# Nanobody mutations against a PhoU domain-containing protein

A lone phenylalanine is the only six-membered aromatic ring in this mostly helical site on a bacterial PhoU domain-containing protein. It shares the surface with leucines, polar groups and charged side chains. The structures and binding effects described here may be plausible, but all come from computation and none from measurement.

Target sequence: MYHLLNELFEGVYQGLEMAVCAVRENNQTVAQEVVAMKEEVNRRTQAELERQSHSLAQGDGARLDVLNAEFELTDKLKRIYSLSKRIAKYWL

Starting nanobody: QVQLQESGGGLVQPGGSLRLSCAASGSISDFPYVGWYRQPPGKQREWVATIALSGMTSYADSVKGRFAISRDNAKNTVYLQMNDLKPEDTAVYYCNARTSQPQSWGQGTQVTVSS

Backbone model:
Amino acid sequence: MYHLLNELFEGVYQGLEMAVCAVRENNQTVAQEVVAMKEEVNRRTQAELERQSHSLAQGDGARLDVLNAEFELTDKLKRIYSLSKRIAKYWL
Amino acid sequence: QVQLQESGGGLVQPGGSLRLSCAASGSISDFPYVGWYRQPPGKQREWVATIALSGMTSYADSVKGRFAISRDNAKNTVYLQMNDLKPEDTAVYYCNARTSQPQSWGQGTQVTVSS
């Protein structure tokens, strides 16, 4: 049920951790890898949004509050990756 | 509290085009995601397309390459450009924005594709 959202979270968490590592260790290779995660993070974000949109369309109403929270979480996770990418780019 | 109003539906021949509008009473910058949905006659409502505040778009397989979703933050409006329309696209079209507020469906706008 939460497989796609959990995969997005794990990818974003890894990106943030690697961005910190790149700064701490002055490691340009790691910084490049963080930037390169953009396509995969976008793919995971899109997959989760499609799952959420299908659920909304079918709309039994019983889980609307959860669905709203999932949309907001998805947006916040994408923003965290964007910040991680900005951090990594600074050190390139 | 933000209200969304659909417009732009109508009768069109197969192969034709229409542009639907989803106008917001408040700032659409407060909505991370806005989507278009449709309910064909006698069928369940189905998702059509989504646009994120970032500009990322996603489409149902049945409309990829024919429909384009866009947003104009200055006009507080999200558009659905529908090209190469087919009889199967006949439906009431709804827009819906995801927020922490309770969700409800509006009246929608009717699109009829008929020769």

Numbering runs sequentially along each chain, without an antibody scheme. In the starting model, binder Y33 and R98 both meet that phenylalanine, target F71. The binder's framework residues Y37, W47 and W105 cover the target's stretch from E50 to A57. Each candidate is built on the incumbent, the best design so far, and compared with it.

## S58F

S58F in CDR2 is computed to be unfavorable, and the starting design remains the incumbent. The serine only grazes target Q46 and E50. A rigid ring may be hard to fit here, but the mutant cannot be placed with confidence, so its contacts are unknown.

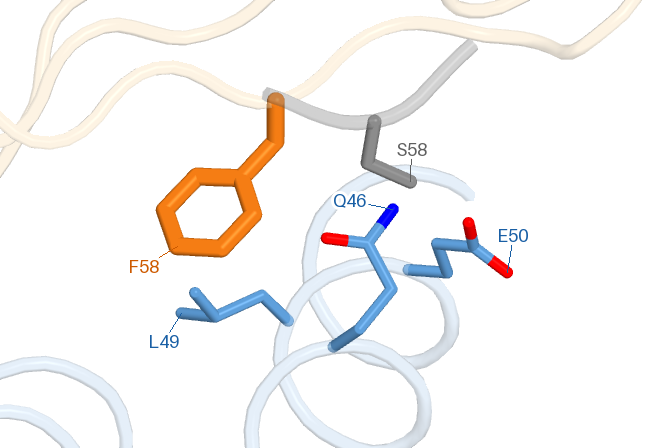
S58F near target Q46, L49 and E50, with the old side chain gray, the new one orange and target residues blue. Only one of the repeated predictions is pictured each time, with dashes for its possible hydrogen bonds; some don't hold up in repeat predictions, and the text doesn't count them.

## R98N

Predicted binding is stronger with R98N in CDR3, which becomes the incumbent. Arginine lies against target L56 and F71 and hydrogen-bonds to the L67 backbone. Asparagine keeps only F71, while the backbone of binder S100 gains a hydrogen bond to target N68. A short, neutral side chain may let the loop settle better against this partly hydrophobic patch.

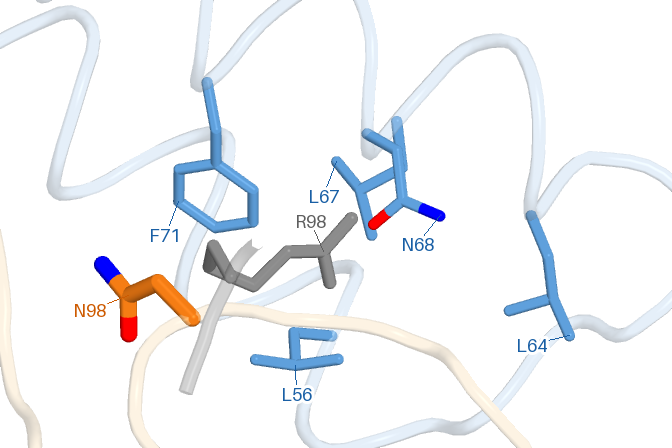
R98N with target L56, L67, N68 and F71.

## S58I

S58I is computed to be favorable and is carried forward. In the incumbent, serine hydrogen-bonds to target Q46 and E50. Isoleucine trades these bonds for nonpolar contact with both residues and with L49, and binder Q103 also reaches target L64. Covering the leucine and its neighbors' side-chain carbons plausibly outweighs exposed hydrogen bonds that water can replace.

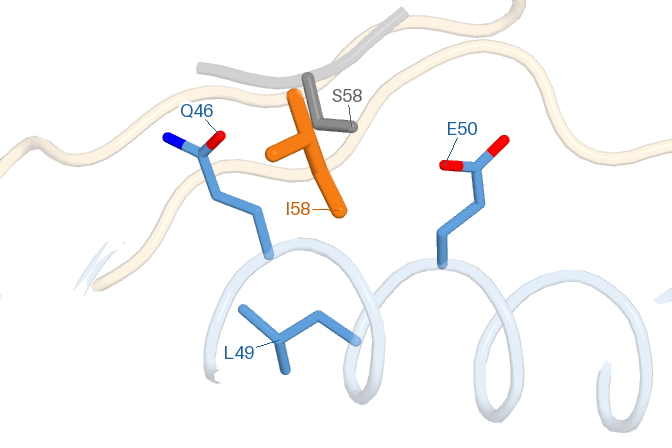
S58I with target Q46, L49 and E50.

## Y33I

Y33I in CDR1 makes predicted binding much weaker, so tyrosine stays. Its ring spans target L49, F71 and D75, whereas isoleucine reaches only F71. The lost coverage may matter in this design, though it need not be the whole explanation.

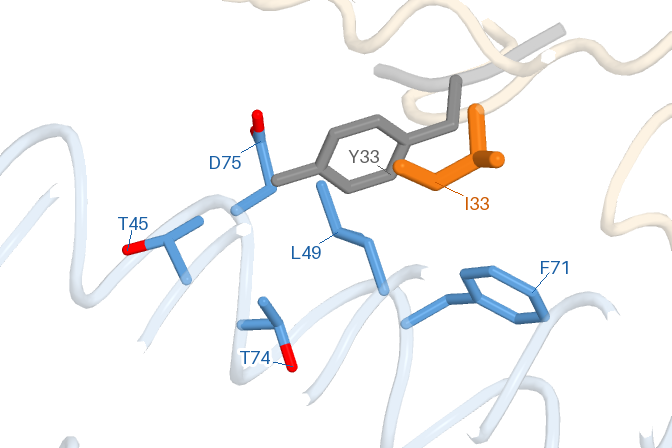
Y33I with target L49, F71 and D75.

## L53H

With L53H in CDR2, predicted binding is essentially unchanged and the incumbent stands. Leucine brushes target R79 and histidine brushes D75, so neither is much engaged. Binder Y33 gains a hydrogen bond to the target's D75 backbone, without evident benefit.

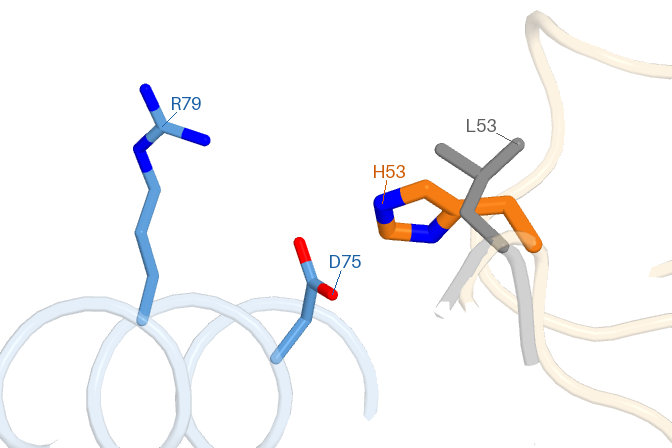
L53H near target D75 and R79.

## P32S, L53K and P102G

Together, P32S, L53K and P102G give stronger predicted binding, and all three enter the incumbent. S32 keeps proline's contact with target D75 and adds a hydrogen bond to E72. K53 only skims D75, much as leucine skimmed R79. G102 hydrogen-bonds through its backbone to target N68, where proline had no stable contact.

Elsewhere, binder Y33 bonds to the target's D75 backbone and N98 to E72, while Q103 leaves target L64. Replacing prolines frees backbone amides and may help the loops reach polar partners, but no single mutation can be credited.

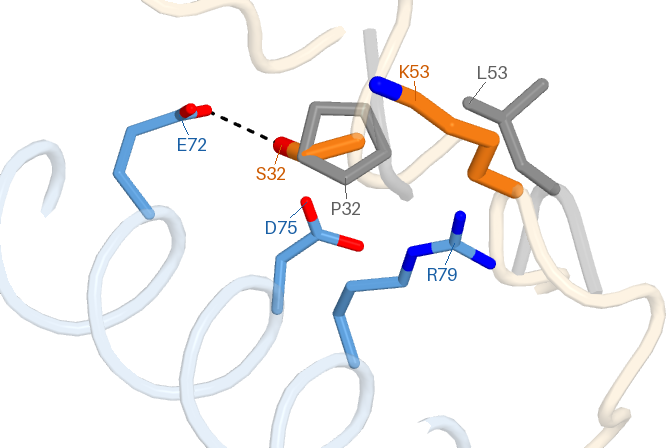
P32S and L53K with target E72, D75 and R79.

## S100I

The CDR3 mutation S100I is computed to be neutral and is not adopted. Serine has only marginal contact with target E72, while isoleucine bonds to it through the backbone. Binder T99 loses its backbone bond to target N68, so the changes may cancel.

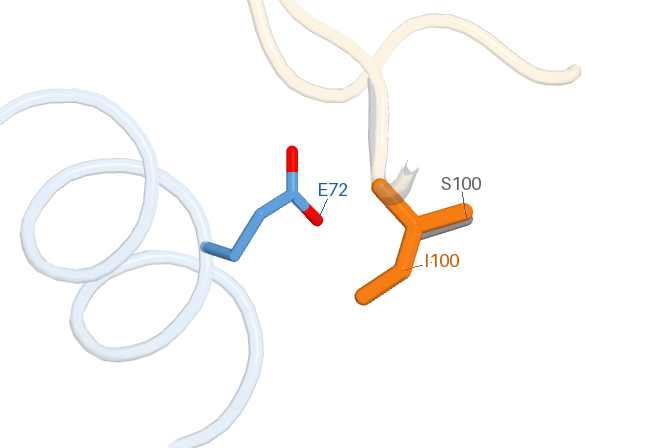
S100I beside target E72.

## Q103A

Predicted binding hardly moves with Q103A, and glutamine is retained. Contact at this CDR3 position shifts from target L56 to L64 and N68, and binder N98 loses its hydrogen bond to target E72. The long amide side chain appears dispensable in this setting.

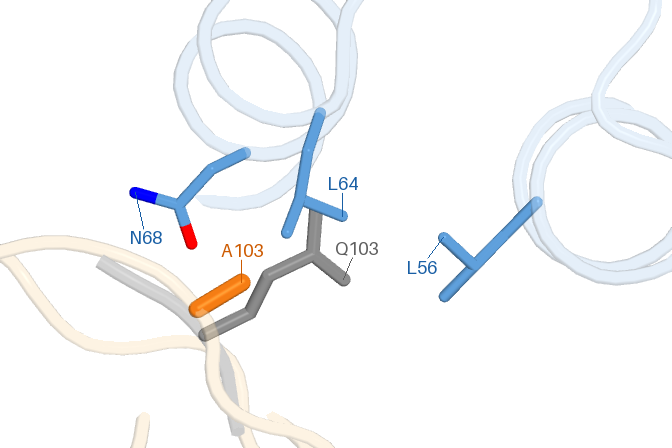
Q103A with target L56, L64 and N68.

## Y33F, N98R and T99S

The candidate combining Y33F, N98R and T99S is computed to be strongly unfavorable and is dropped. F33 keeps target L49 and F71 but loses D75, including the backbone hydrogen bond. R98 retains N68 and F71 and adds L56 and L67, but gives up asparagine's bond to E72. S99 preserves threonine's backbone bond to N68.

Binder S32, M56 and N96 also lose contacts, although Q103 regains target L64. The result agrees with the earlier preference for asparagine at 98, without isolating it.

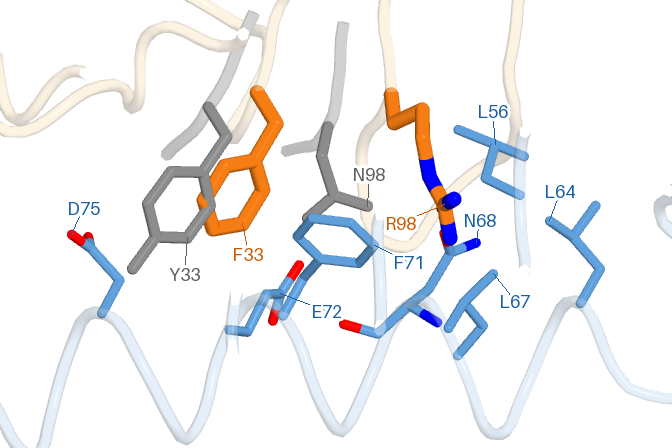
Y33F and N98R with target L56, L67, N68, F71, E72 and D75.

## Y33V

Y33V strengthens predicted binding and becomes the incumbent. Valine touches only target F71, surrendering tyrosine's contacts with L49 and D75. Meanwhile, binder K53 settles against target D75, N98 rests on N68, and Q103 hydrogen-bonds to the L64 backbone.

A smaller residue may let these neighbors approach. Yet isoleucine also touched only F71 and fared far worse, so the direct contacts do not explain the difference. Its extra carbon could matter, as could the loop mutations adopted since.

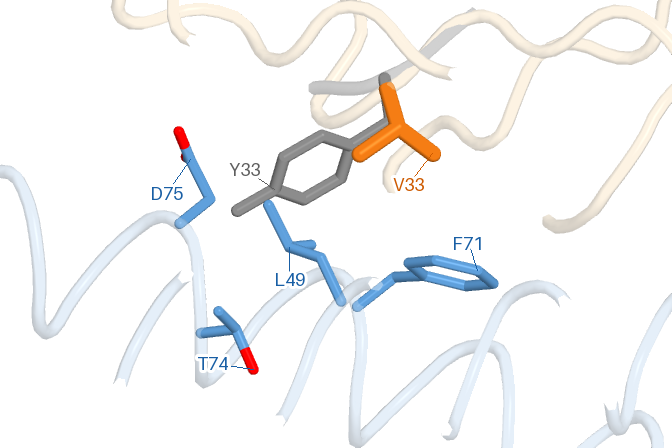
Y33V with target L49, F71 and D75.

## S32G, T57D and G102A

Predicted binding is far weaker with S32G, T57D and G102A, and none is kept. Glycine loses serine's hydrogen bond to target E72 and its contact with D75. D57 loses threonine's faint contact with target Q46, while A102, like glycine, just grazes N68.

The binder also loses a K53 salt bridge to target D75 and hydrogen bonds from N98 to E72 and T99 to N68. Erosion of this polar network is a likely cause, though the blame cannot be divided.

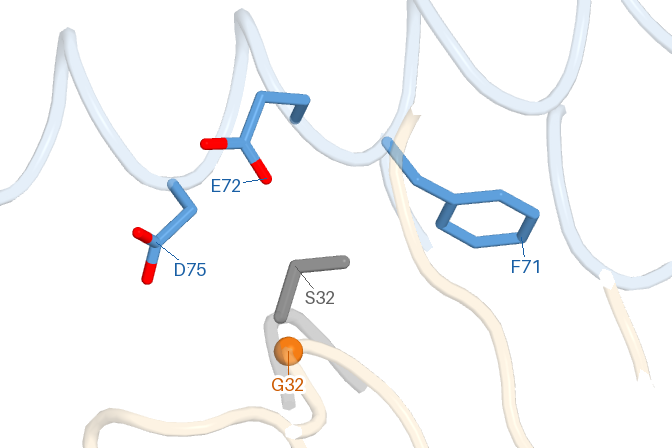
S32G with target F71, E72 and D75.

## M56V

M56V in CDR2 is computed to be unfavorable, leaving methionine in place. Its long, flexible side chain lies along target N42, T45 and Q46, whereas valine meets only L49. Binder Q103 also loses its bond to the target's L64 backbone. Reach seems to matter here, beyond hydrophobicity alone.

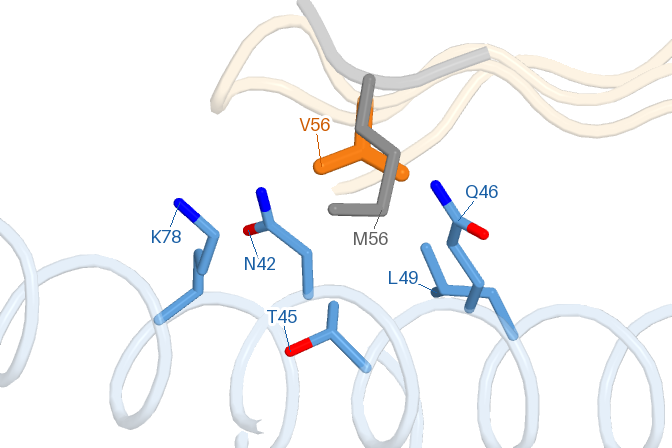
M56V with target N42, T45, Q46 and L49.

## T50L

T50L, also in CDR2, sharply weakens predicted binding and is set aside. Threonine hydrogen-bonds to target S53, while leucine has no hydroxyl and only skims S53 and F71. Binder M56, N96 and Q103 lose interactions too, suggesting that the larger side chain disturbs the wider fit.

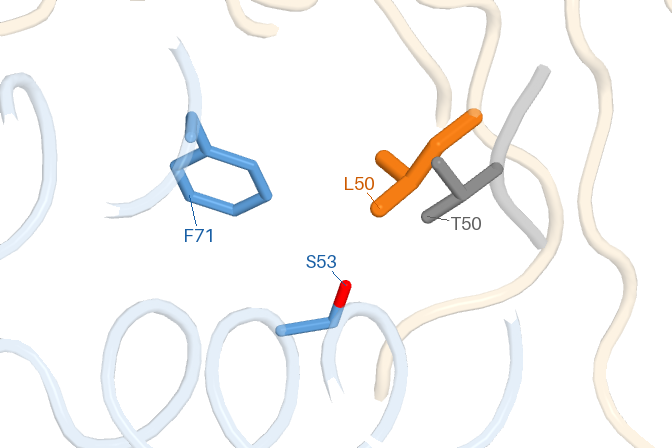
T50L with target S53 and F71.

## S32P, I58T and N98R

Combining S32P, I58T and N98R is computed to be highly unfavorable, so the incumbent holds. Proline keeps target D75 but loses E72. Threonine hydrogen-bonds to Q46 and E50 but abandons isoleucine's contact with L49. Arginine touches L56 and F71 without asparagine's bonds to N68 and E72.

Binder K53 loses its salt bridge to target D75, though it also escapes the like charge of K76. Any of the mutations could contribute to the decline.

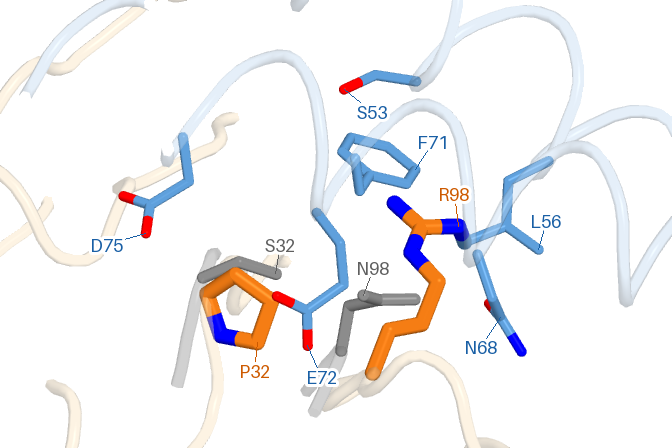
N98R and S32P with target L56, N68, F71, E72 and D75.

## I58M, N98G and S100R

With I58M, N98G and S100R, predicted binding is much weaker, and the candidate is discarded. Methionine preserves isoleucine's contacts with target Q46, L49 and E50. Glycine loses asparagine's hydrogen bonds to N68 and E72 and its contact with F71. R100 lacks serine's backbone bond to E72 and brings positive charge near target K76.

The binder's K53 salt bridge and Q103 hydrogen bond also disappear. The CDR3 mutations look the likelier causes, but neither is tested alone.

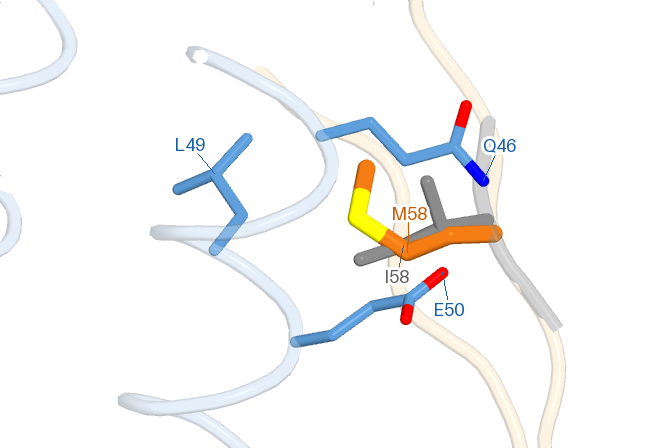
I58M with target Q46, L49 and E50.

## V33F

V33F is computed to be unfavorable, and valine stays. The ring adds target L49, T74 and D75 to valine's contact with F71. However, binder K53 no longer rests against target D75, N96 leaves L56, and N98 loses its bond to N68. Broader local contact apparently comes at the neighbors' expense.

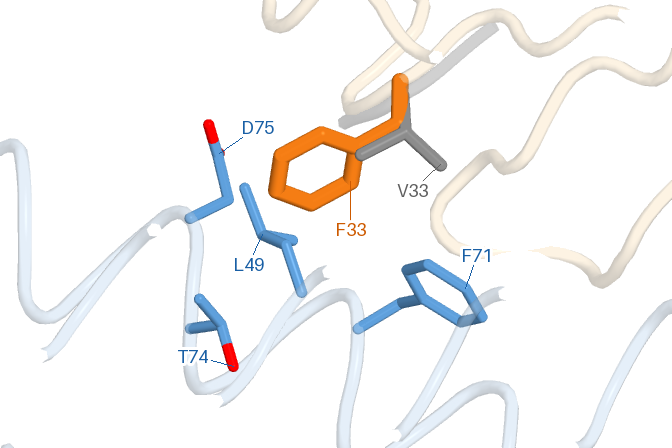
V33F with target L49, F71, T74 and D75.

## The resulting design

The best design overall carries P32S, Y33V, L53K, S58I, R98N and P102G. Its predicted binding is far stronger than the starting nanobody's, and its interface is modelled with confidence.

Final sequence: QVQLQESGGGLVQPGGSLRLSCAASGSISDFSVVGWYRQPPGKQREWVATIAKSGMTIYADSVKGRFAISRDNAKNTVYLQMNDLKPEDTAVYYCNANTSQGQSWGQGTQVTVSS

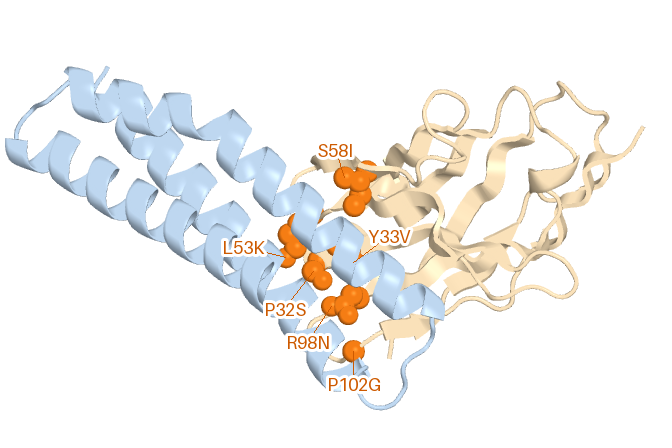
The whole final complex, with the target pale blue, the binder pale orange and side chains that differ from the start as orange spheres.

## What the target asks of a binder

Around target F71, the predictions favor compact side chains that accompany a polar network. Binder N98 bonds to target N68 and E72, supported by the backbones of T99 and S100. S32 also bonds to E72 and K53 pairs with D75, although those mutations are adopted only as part of a group. With these loops in place, valine at 33 is preferred to tyrosine or phenylalanine.

Along target N42 to E50, the predictions favor a long nonpolar residue at binder 56 and isoleucine at 58. Target S53 suits the small hydroxyl-bearing T50. Framework Y37, R45, W47 and W105 engage the stretch from target E50 to A57, but no alternatives are tested. Binder 100 and 103 tolerate isoleucine and alanine, respectively.

The predictions argue against arginine at binder 98, leucine at 50, valine at 56 and, with less certainty, phenylalanine at 58. Isoleucine at 33 fares poorly in the one setting tried, and added positive charge near target K76 deserves caution. Extra contacts from one residue offer little predicted benefit when its neighbors lose theirs.